# An antibody Fv against a DUF2158 protein

Our target is a DUF2158 domain-containing protein from Noviherbaspirillum: MASVITHHSVRIVTLEPGDTVATQGLPGDIILEDIGRGWITHFIDEDGTVESYEDPFDTYNKALGSAKAAAEYQASGE

We start from this Fv: VH: EVQLVESGGGLVQPGGSLRLSCAASGYTYNILFMHWVRQAPGKGLEWVARVFWPPPGFSYNQKFKGRFTLSVDNSKNTAYLQMNSLRAEDTAVYYCARASLRWWGQGTLVTVSS VL: DIQMTQSPSSLSASVGDRVTITCRSSQSNSYYYYNNSLHWYQQKPGKAPKLLIYTTSNLASGVPSRFSGSGSGTDFTLTISSLQPEDFATYFCSQKYSNKSTFGQGTKVEIK

A model of the two together, with the target as the first chain:
Amino acid sequence: MASVITHHSVRIVTLEPGDTVATQGLPGDIILEDIGRGWITHFIDEDGTVESYEDPFDTYNKALGSAKAAAEYQASGE
Amino acid sequence: EVQLVESGGGLVQPGGSLRLSCAASGYTYNILFMHWVRQAPGKGLEWVARVFWPPPGFSYNQKFKGRFTLSVDNSKNTAYLQMNSLRAEDTAVYYCARASLRWWGQGTLVTVSS
Amino acid sequence: DIQMTQSPSSLSASVGDRVTITCRSSQSNSYYYYNNSLHWYQQKPGKAPKLLIYTTSNLASGVPSRFSGSGSGTDFTLTISSLQPEDFATYFCSQKYSNKSTFGQGTKVEIK
């Protein structure tokens, strides 16, 4: 099942098999996805457009850590 | 409304160097991705590079390998493009952009000419 | 390196015509996220490009419904169902692959 945590008021969504960014993402979300050879991150901007960091992290925890750092960085700009 | 403002363009001799700046303003949050795209006069768009942070990650068009270097100053919401060993074919308007290339600045002209 | 080839390079058309522009990638984008990274832009003289379509078929905010996008794999299409005078512009496709972006060479649309 897709899971959602909130970190510094940013939703971080972990996709399950069958989920997509389009079906699970909301503006402002950070999305984590397992592509088989690692985890990639997707960032949904305020207008729904998606920017992705496509070099896979080799573990979920590294991808989650990067997403949390990004959420903290976004929050620090207010 | 987000505003992106490029600066640092100008006339430079072949073999010279120039540093472009892209400053972001108009808040809803910090910028995580910044792209540089250039357009030679009368020509199409050419993607140059992208920076992501944190952690810092840089992607470059291999065409510019070793000549162009990105950097960022988070305290100023500013990205920089350092261009070295400039050639006449680098003459272009340089745009910065973010959010899957949705938001673009006005561009800054770089002219490389003897 | 991925190459993006647009067709045609230019065209002339009348107000009300249906216009179709194609974009072909030199590599099949078999990973489904790479299909979602295909975008279309409009650029008018003296202006920065404007996003029209993101992720193959989604209209960007404020873009008229006469614009549509479709395609998969290596072949993608931008369609303007009824050309308007304000649609005179150059159109570019772009695609991301391996953390890099590539633009097509552009298609200039002229209104008769």

The site combines acidic target residues (Asp45, Glu46, Asp47, Glu51, Glu54) with an aromatic patch formed by Phe43, Tyr53 and the helical Tyr73. Every structure and outcome here is computed; nobody has measured binding.

Binder residues carry VH or VL, numbered sequentially along each chain, and unprefixed residues belong to the target. Each step builds on the incumbent, our best design so far.

## The loops facing Glu51 and Glu54

We begin with VL Y31R+Y33H+N99D. VL Tyr31 grazes Arg37, VL Tyr33 hydrogen-bonds to Glu33, and VL Asn99 bonds to Glu54 and Asp55. Once these edits are introduced, the predicted interaction persists essentially unaltered. The arginine only brushes the target, the histidine makes no lasting contact, and the aspartate sits near like-charged Glu54. The lost bonds seem dispensable.

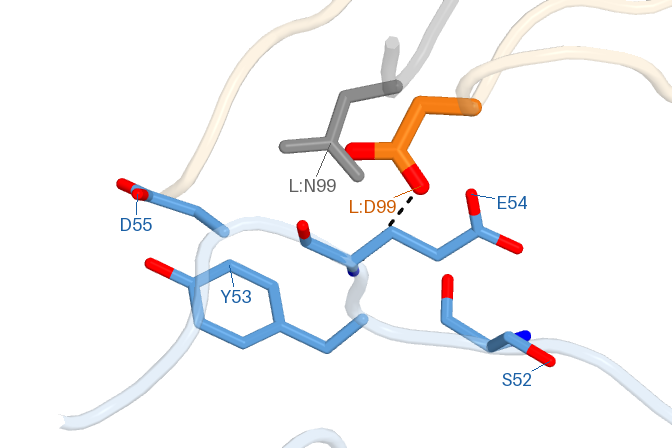
VL N99D beside Glu54 and Asp55, with the old side chain gray, the new one orange and target residues blue. Here and below, any dashes link polar atoms that lie close in one sampled model; the text counts only contacts that most of the models share.

VH Arg50 forms a salt bridge with Glu51 and bonds to the Ser52 backbone, while VH Ser100 bonds to Val50 and Glu51. VH R50K+S100G: no real change in predicted binding. Lysine keeps both arginine interactions and glycine keeps a backbone bond to Glu51, so preserving the charge may be enough.

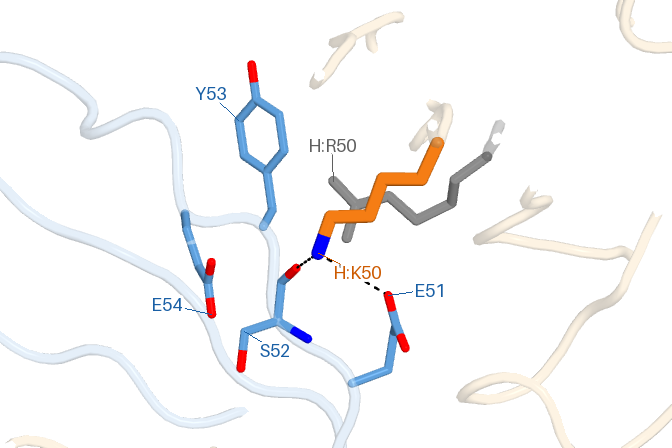
VH R50K near Glu51 and Ser52.

Next comes VH Y29E + VL N99Q. VH Tyr29 skims Asp45, Glu46, Gln74 and Glu78, and VL Asn99 holds Glu54 and Asp55. Introduced into this binder, the pair is computed to be neutral. The glutamate hardly engages, and the glutamine keeps a backbone bond to Glu54, so apparently little of value is exchanged.

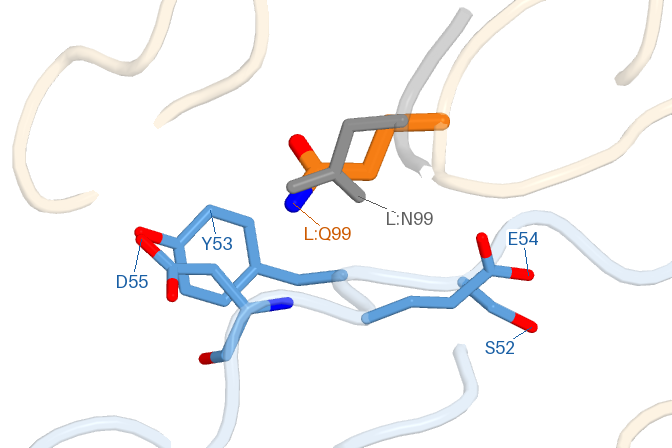
VL N99Q near Glu54 and Asp55.

## The rim and the Asp45 region

VL Y54R replaces a framework tyrosine resting on Gly48 and Thr49. For this variant, predicted affinity relative to the incumbent stays level. Arginine bonds to the Asp47 backbone without forming a salt bridge, perhaps just offsetting the lost packing.

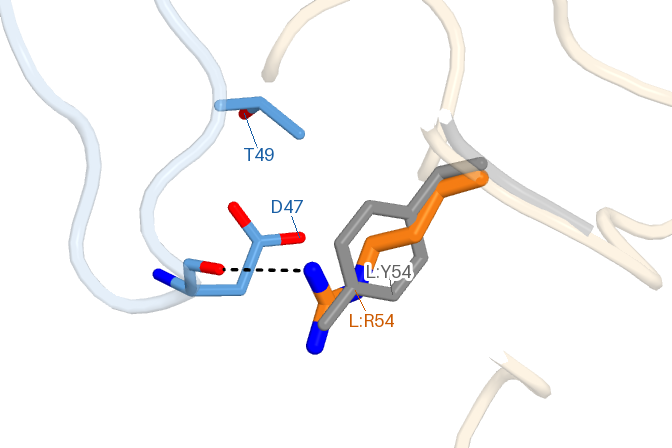
VL Y54R near Asp47 and Thr49, with the old binder laid onto the new pose.

VH I31L alters a CDR-H1 residue that only brushes Tyr73. The modelled affinity holds steady. Leucine is just as peripheral, which probably explains why.

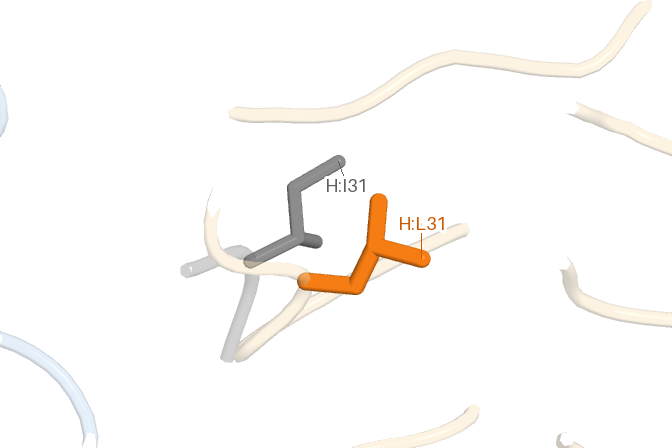
VH I31L, with no target residue close enough to draw.

In CDR-H3, VH A99K replaces an alanine lying loosely by Asp45, Thr49 and Glu51. Per the model, it probably leaves recognition intact. Lysine packs against Asp45 and pairs with Glu46, but VL Lys96 loses its salt bridge to Glu51. The two effects may cancel.

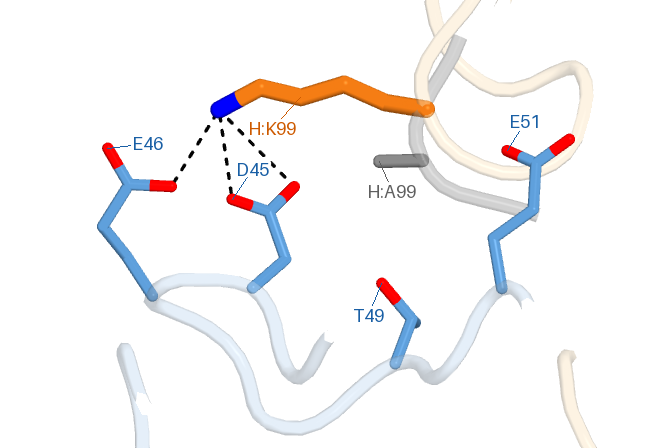
VH A99K among Asp45, Glu46, Thr49 and Glu51.

Now consider VH Y29F+F33V+F52Y. VH Tyr29 is marginal, whereas VH Phe33 lies against Phe43, Glu51 and Ser52, and VH Phe52 against Phe43 and Tyr53. Once these edits are introduced, the predicted interaction weakens. The model finds no reliable pose, so contacts cannot explain the loss or single out an edit.

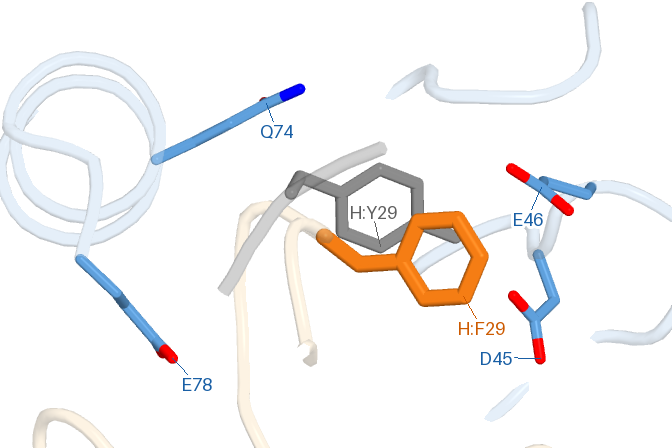
VH Y29F with Asp45, Glu46, Gln74 and Glu78.

VH Ala99 has little contact near Asp45, and VL Ser98 little with Glu54. VH A99N + VL S98G: a better binder, by prediction, and our new incumbent. The asparagine packs against Asp45 and hydrogen-bonds to it, while the glycine stays marginal and VL Asn99 loses a bond to Glu54. The Asp45 bond is a plausible cause, though neither edit is tested alone.

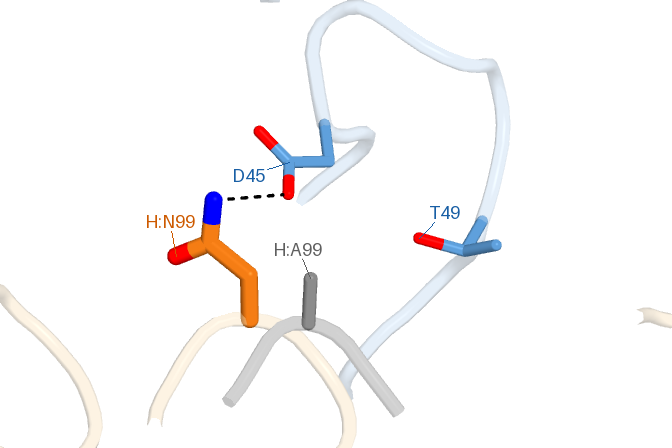
VH A99N near Asp45 and Thr49.

VL Y34I removes a CDR-L1 ring that skims His42, Ser52 and Glu54. Introduced into the incumbent, it is a neutral change for predicted binding. Isoleucine makes no persistent contact, and VH Tyr29 picks up a bond to Asp45. The ring probably contributes little.

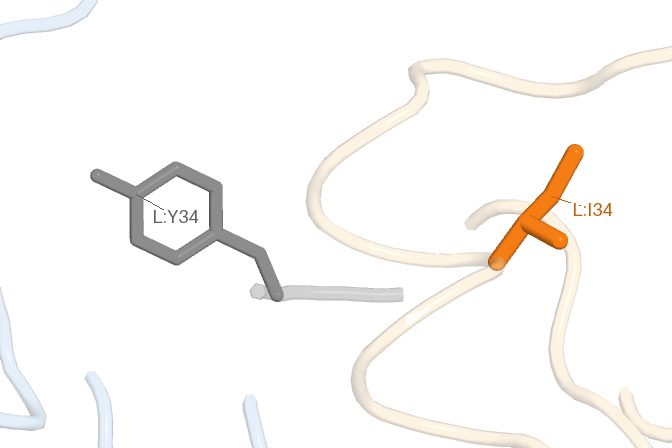
VL Y34I, with the old binder laid onto the new pose and no target residue close enough to draw.

## Around Phe43, Glu51 and Tyr73

VH L32E+F33G+R50S changes three central residues. VH Leu32 nestles among Phe43, Ala70, Tyr73 and Gln74, VH Phe33 covers Phe43 and Glu51, and VH Arg50 pairs with Glu51. Predicted affinity relative to the incumbent falls sharply. The pose shifts, the glutamate approaches like-charged Asp45, glycine and serine offer almost nothing, and VH Asn30 lets go of Tyr73 and Ser76. Repulsion, lost packing and the missing salt bridge could all contribute.

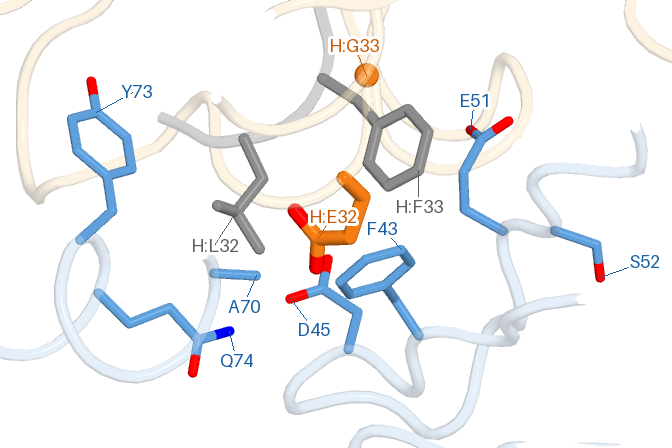
VH L32E+F33G with Phe43, Asp45, Glu51 and Tyr73.

VH F52L changes the CDR-H2 ring lying against Phe43 and Tyr53. For this variant, the predicted affinity improves, and it becomes the incumbent. Leucine keeps both partners and adds Glu51 and Ser52. The pose shifts, bringing the backbone at VH Pro54 and VH Pro55 into hydrogen bonds with Tyr53, though some CDR-H3 contacts go. A smaller, branched side chain seems to let this loop settle closer.

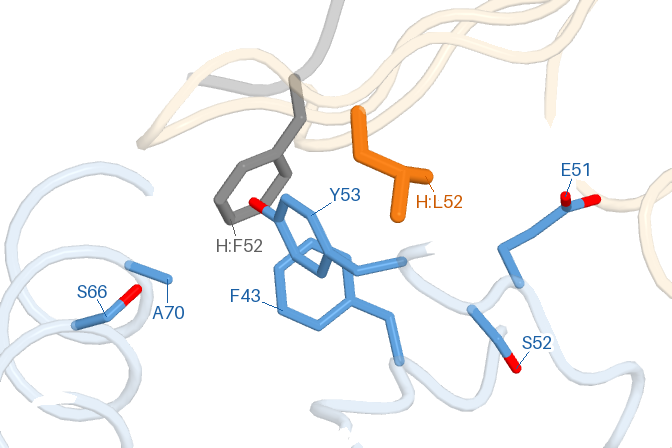
VH F52L among Phe43, Glu51, Ser52 and Tyr53.

VH R50F replaces the arginine that binds Glu51 and the Ser52 backbone. Per the model, it probably impairs recognition severely. The ring merely rests on Glu51, the pose moves, and VH Leu32 slips off Ala70 and Gln74. With lysine tolerated earlier and serine part of another large loss, we infer that this position needs positive charge.

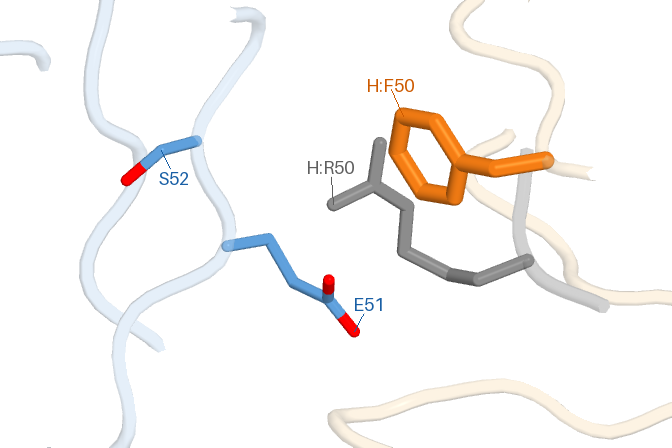
VH R50F beside Glu51 and Ser52.

We turn to VH W53M+S100A + VL K100S. VH Trp53 packs against and bonds to Tyr73, VH Ser100 now bonds to Asp45 and Thr49, and VL Lys100 has no regular partner. Once the three are introduced, the predicted interaction weakens. Methionine keeps only the packing, alanine makes only a backbone bond to Glu51, and the new serine stays unengaged. In the shifted pose, VH Leu52 loses Glu51 and Ser52. Missing hydrogen bonds may be responsible, but we cannot separate the edits.

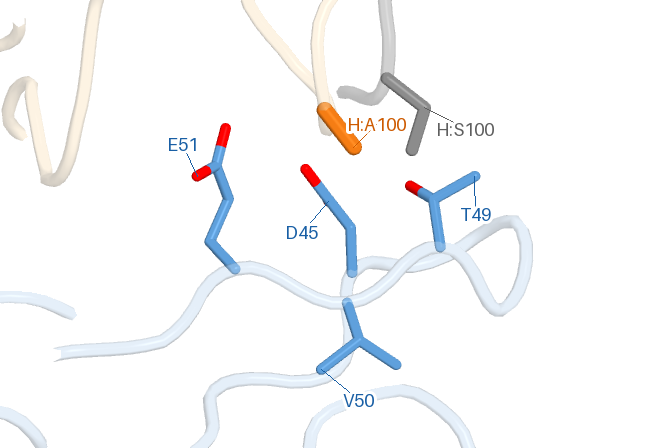
VH S100A near Asp45, Thr49, Val50 and Glu51.

## CDR-H1 and its neighbours

VH Asn30 bonds to the backbone of Tyr73 and Gln74, and VH Leu32 spans Phe43 and the helix. VH N30R+L32P: little change in predicted binding. Arginine packs against Tyr73 and Ser76 and keeps the Gln74 backbone bond, while proline touches only Gln74. The contacts do not explain why losing so much packing is tolerated.

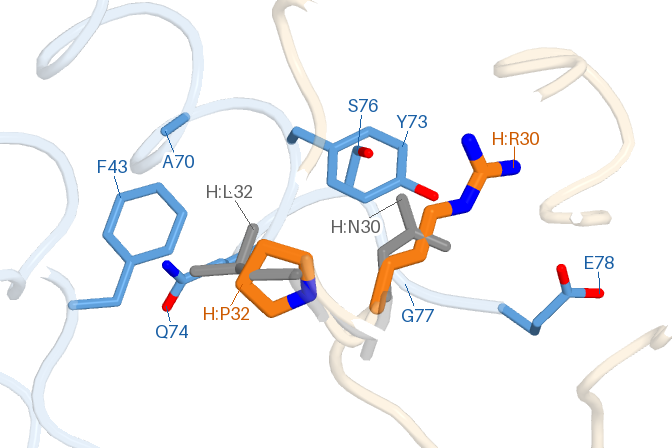
VH N30R+L32P near Phe43, Tyr73, Gln74 and Ser76.

Next is VH Y29R+F33N + VL N99Y. Here VH Tyr29 grazes Gln74 and Gly77, VH Phe33 lies against Asp45 and Glu51, and VL Asn99 bonds to the Ser52 backbone. Together the edits are a predicted improvement for binding, and we carry them forward. Arginine forms a salt bridge with Glu46, asparagine packs against Glu51, and tyrosine both bonds to and rests on Glu54. VH Ser100 also regains a bond to Glu51. Better pairing with the acids is a likely reason, though no edit is isolated.

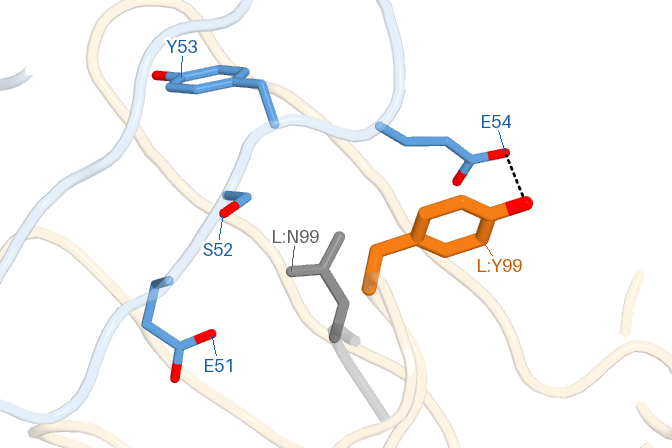
VL N99Y near Ser52, Tyr53 and Glu54.

VH Y27E+H35E+G57W replaces a tyrosine resting on Glu78, a histidine bonded to Glu51 and a glycine just reaching Tyr53. Predicted affinity relative to the incumbent falls steeply. No trustworthy pose emerges, so charge repulsion and crowding by tryptophan remain guesses.

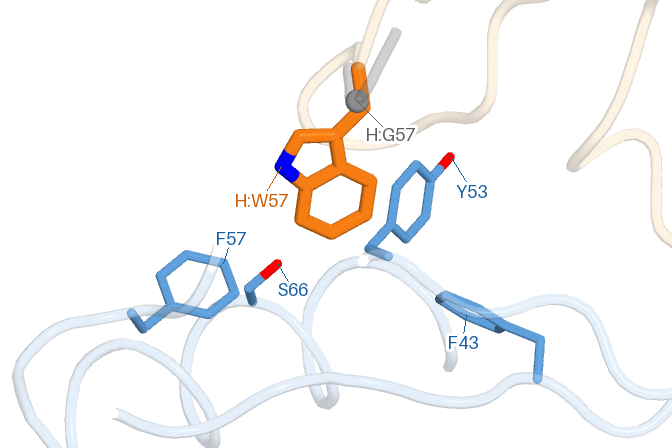
VH G57W with Phe43, Tyr53, Phe57 and Ser66.

## The whole interface

The best design carries VH Y29R+F33N+F52L+A99N + VL S98G+N99Y. It has a confidently modelled interface and is predicted to bind far better than the start.

Its sequence is: VH: EVQLVESGGGLVQPGGSLRLSCAASGYTRNILNMHWVRQAPGKGLEWVARVLWPPPGFSYNQKFKGRFTLSVDNSKNTAYLQMNSLRAEDTAVYYCARNSLRWWGQGTLVTVSS VL: DIQMTQSPSSLSASVGDRVTITCRSSQSNSYYYYNNSLHWYQQKPGKAPKLLIYTTSNLASGVPSRFSGSGSGTDFTLTISSLQPEDFATYFCSQKYGYKSTFGQGTKVEIK

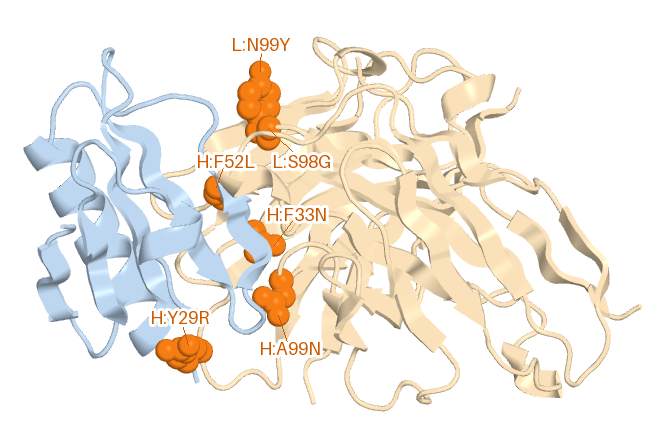
The final complex, with the target pale blue, the binder pale orange and side chains that differ from the start as orange spheres.

What does this target want? Above all, the predictions favor a positive side chain at VH 50 facing Glu51, an acid that VH His35, VH Ser100 and VL Lys96 also engage. They favor leucine over phenylalanine at VH 52, against Phe43 and Tyr53. With less certainty, they favor keeping VH Trp53 on Tyr73 and offering partners to the other acids: VH Asn99 for Asp45, VH Arg29 for Glu46 and VL Tyr99 for Glu54.

The predictions argue against removing the charge at VH 50 and, more tentatively, against acids at VH 32 or VH 35. Positive charge is no general remedy, since neither VH Lys99 nor VL Arg54 improves predicted binding.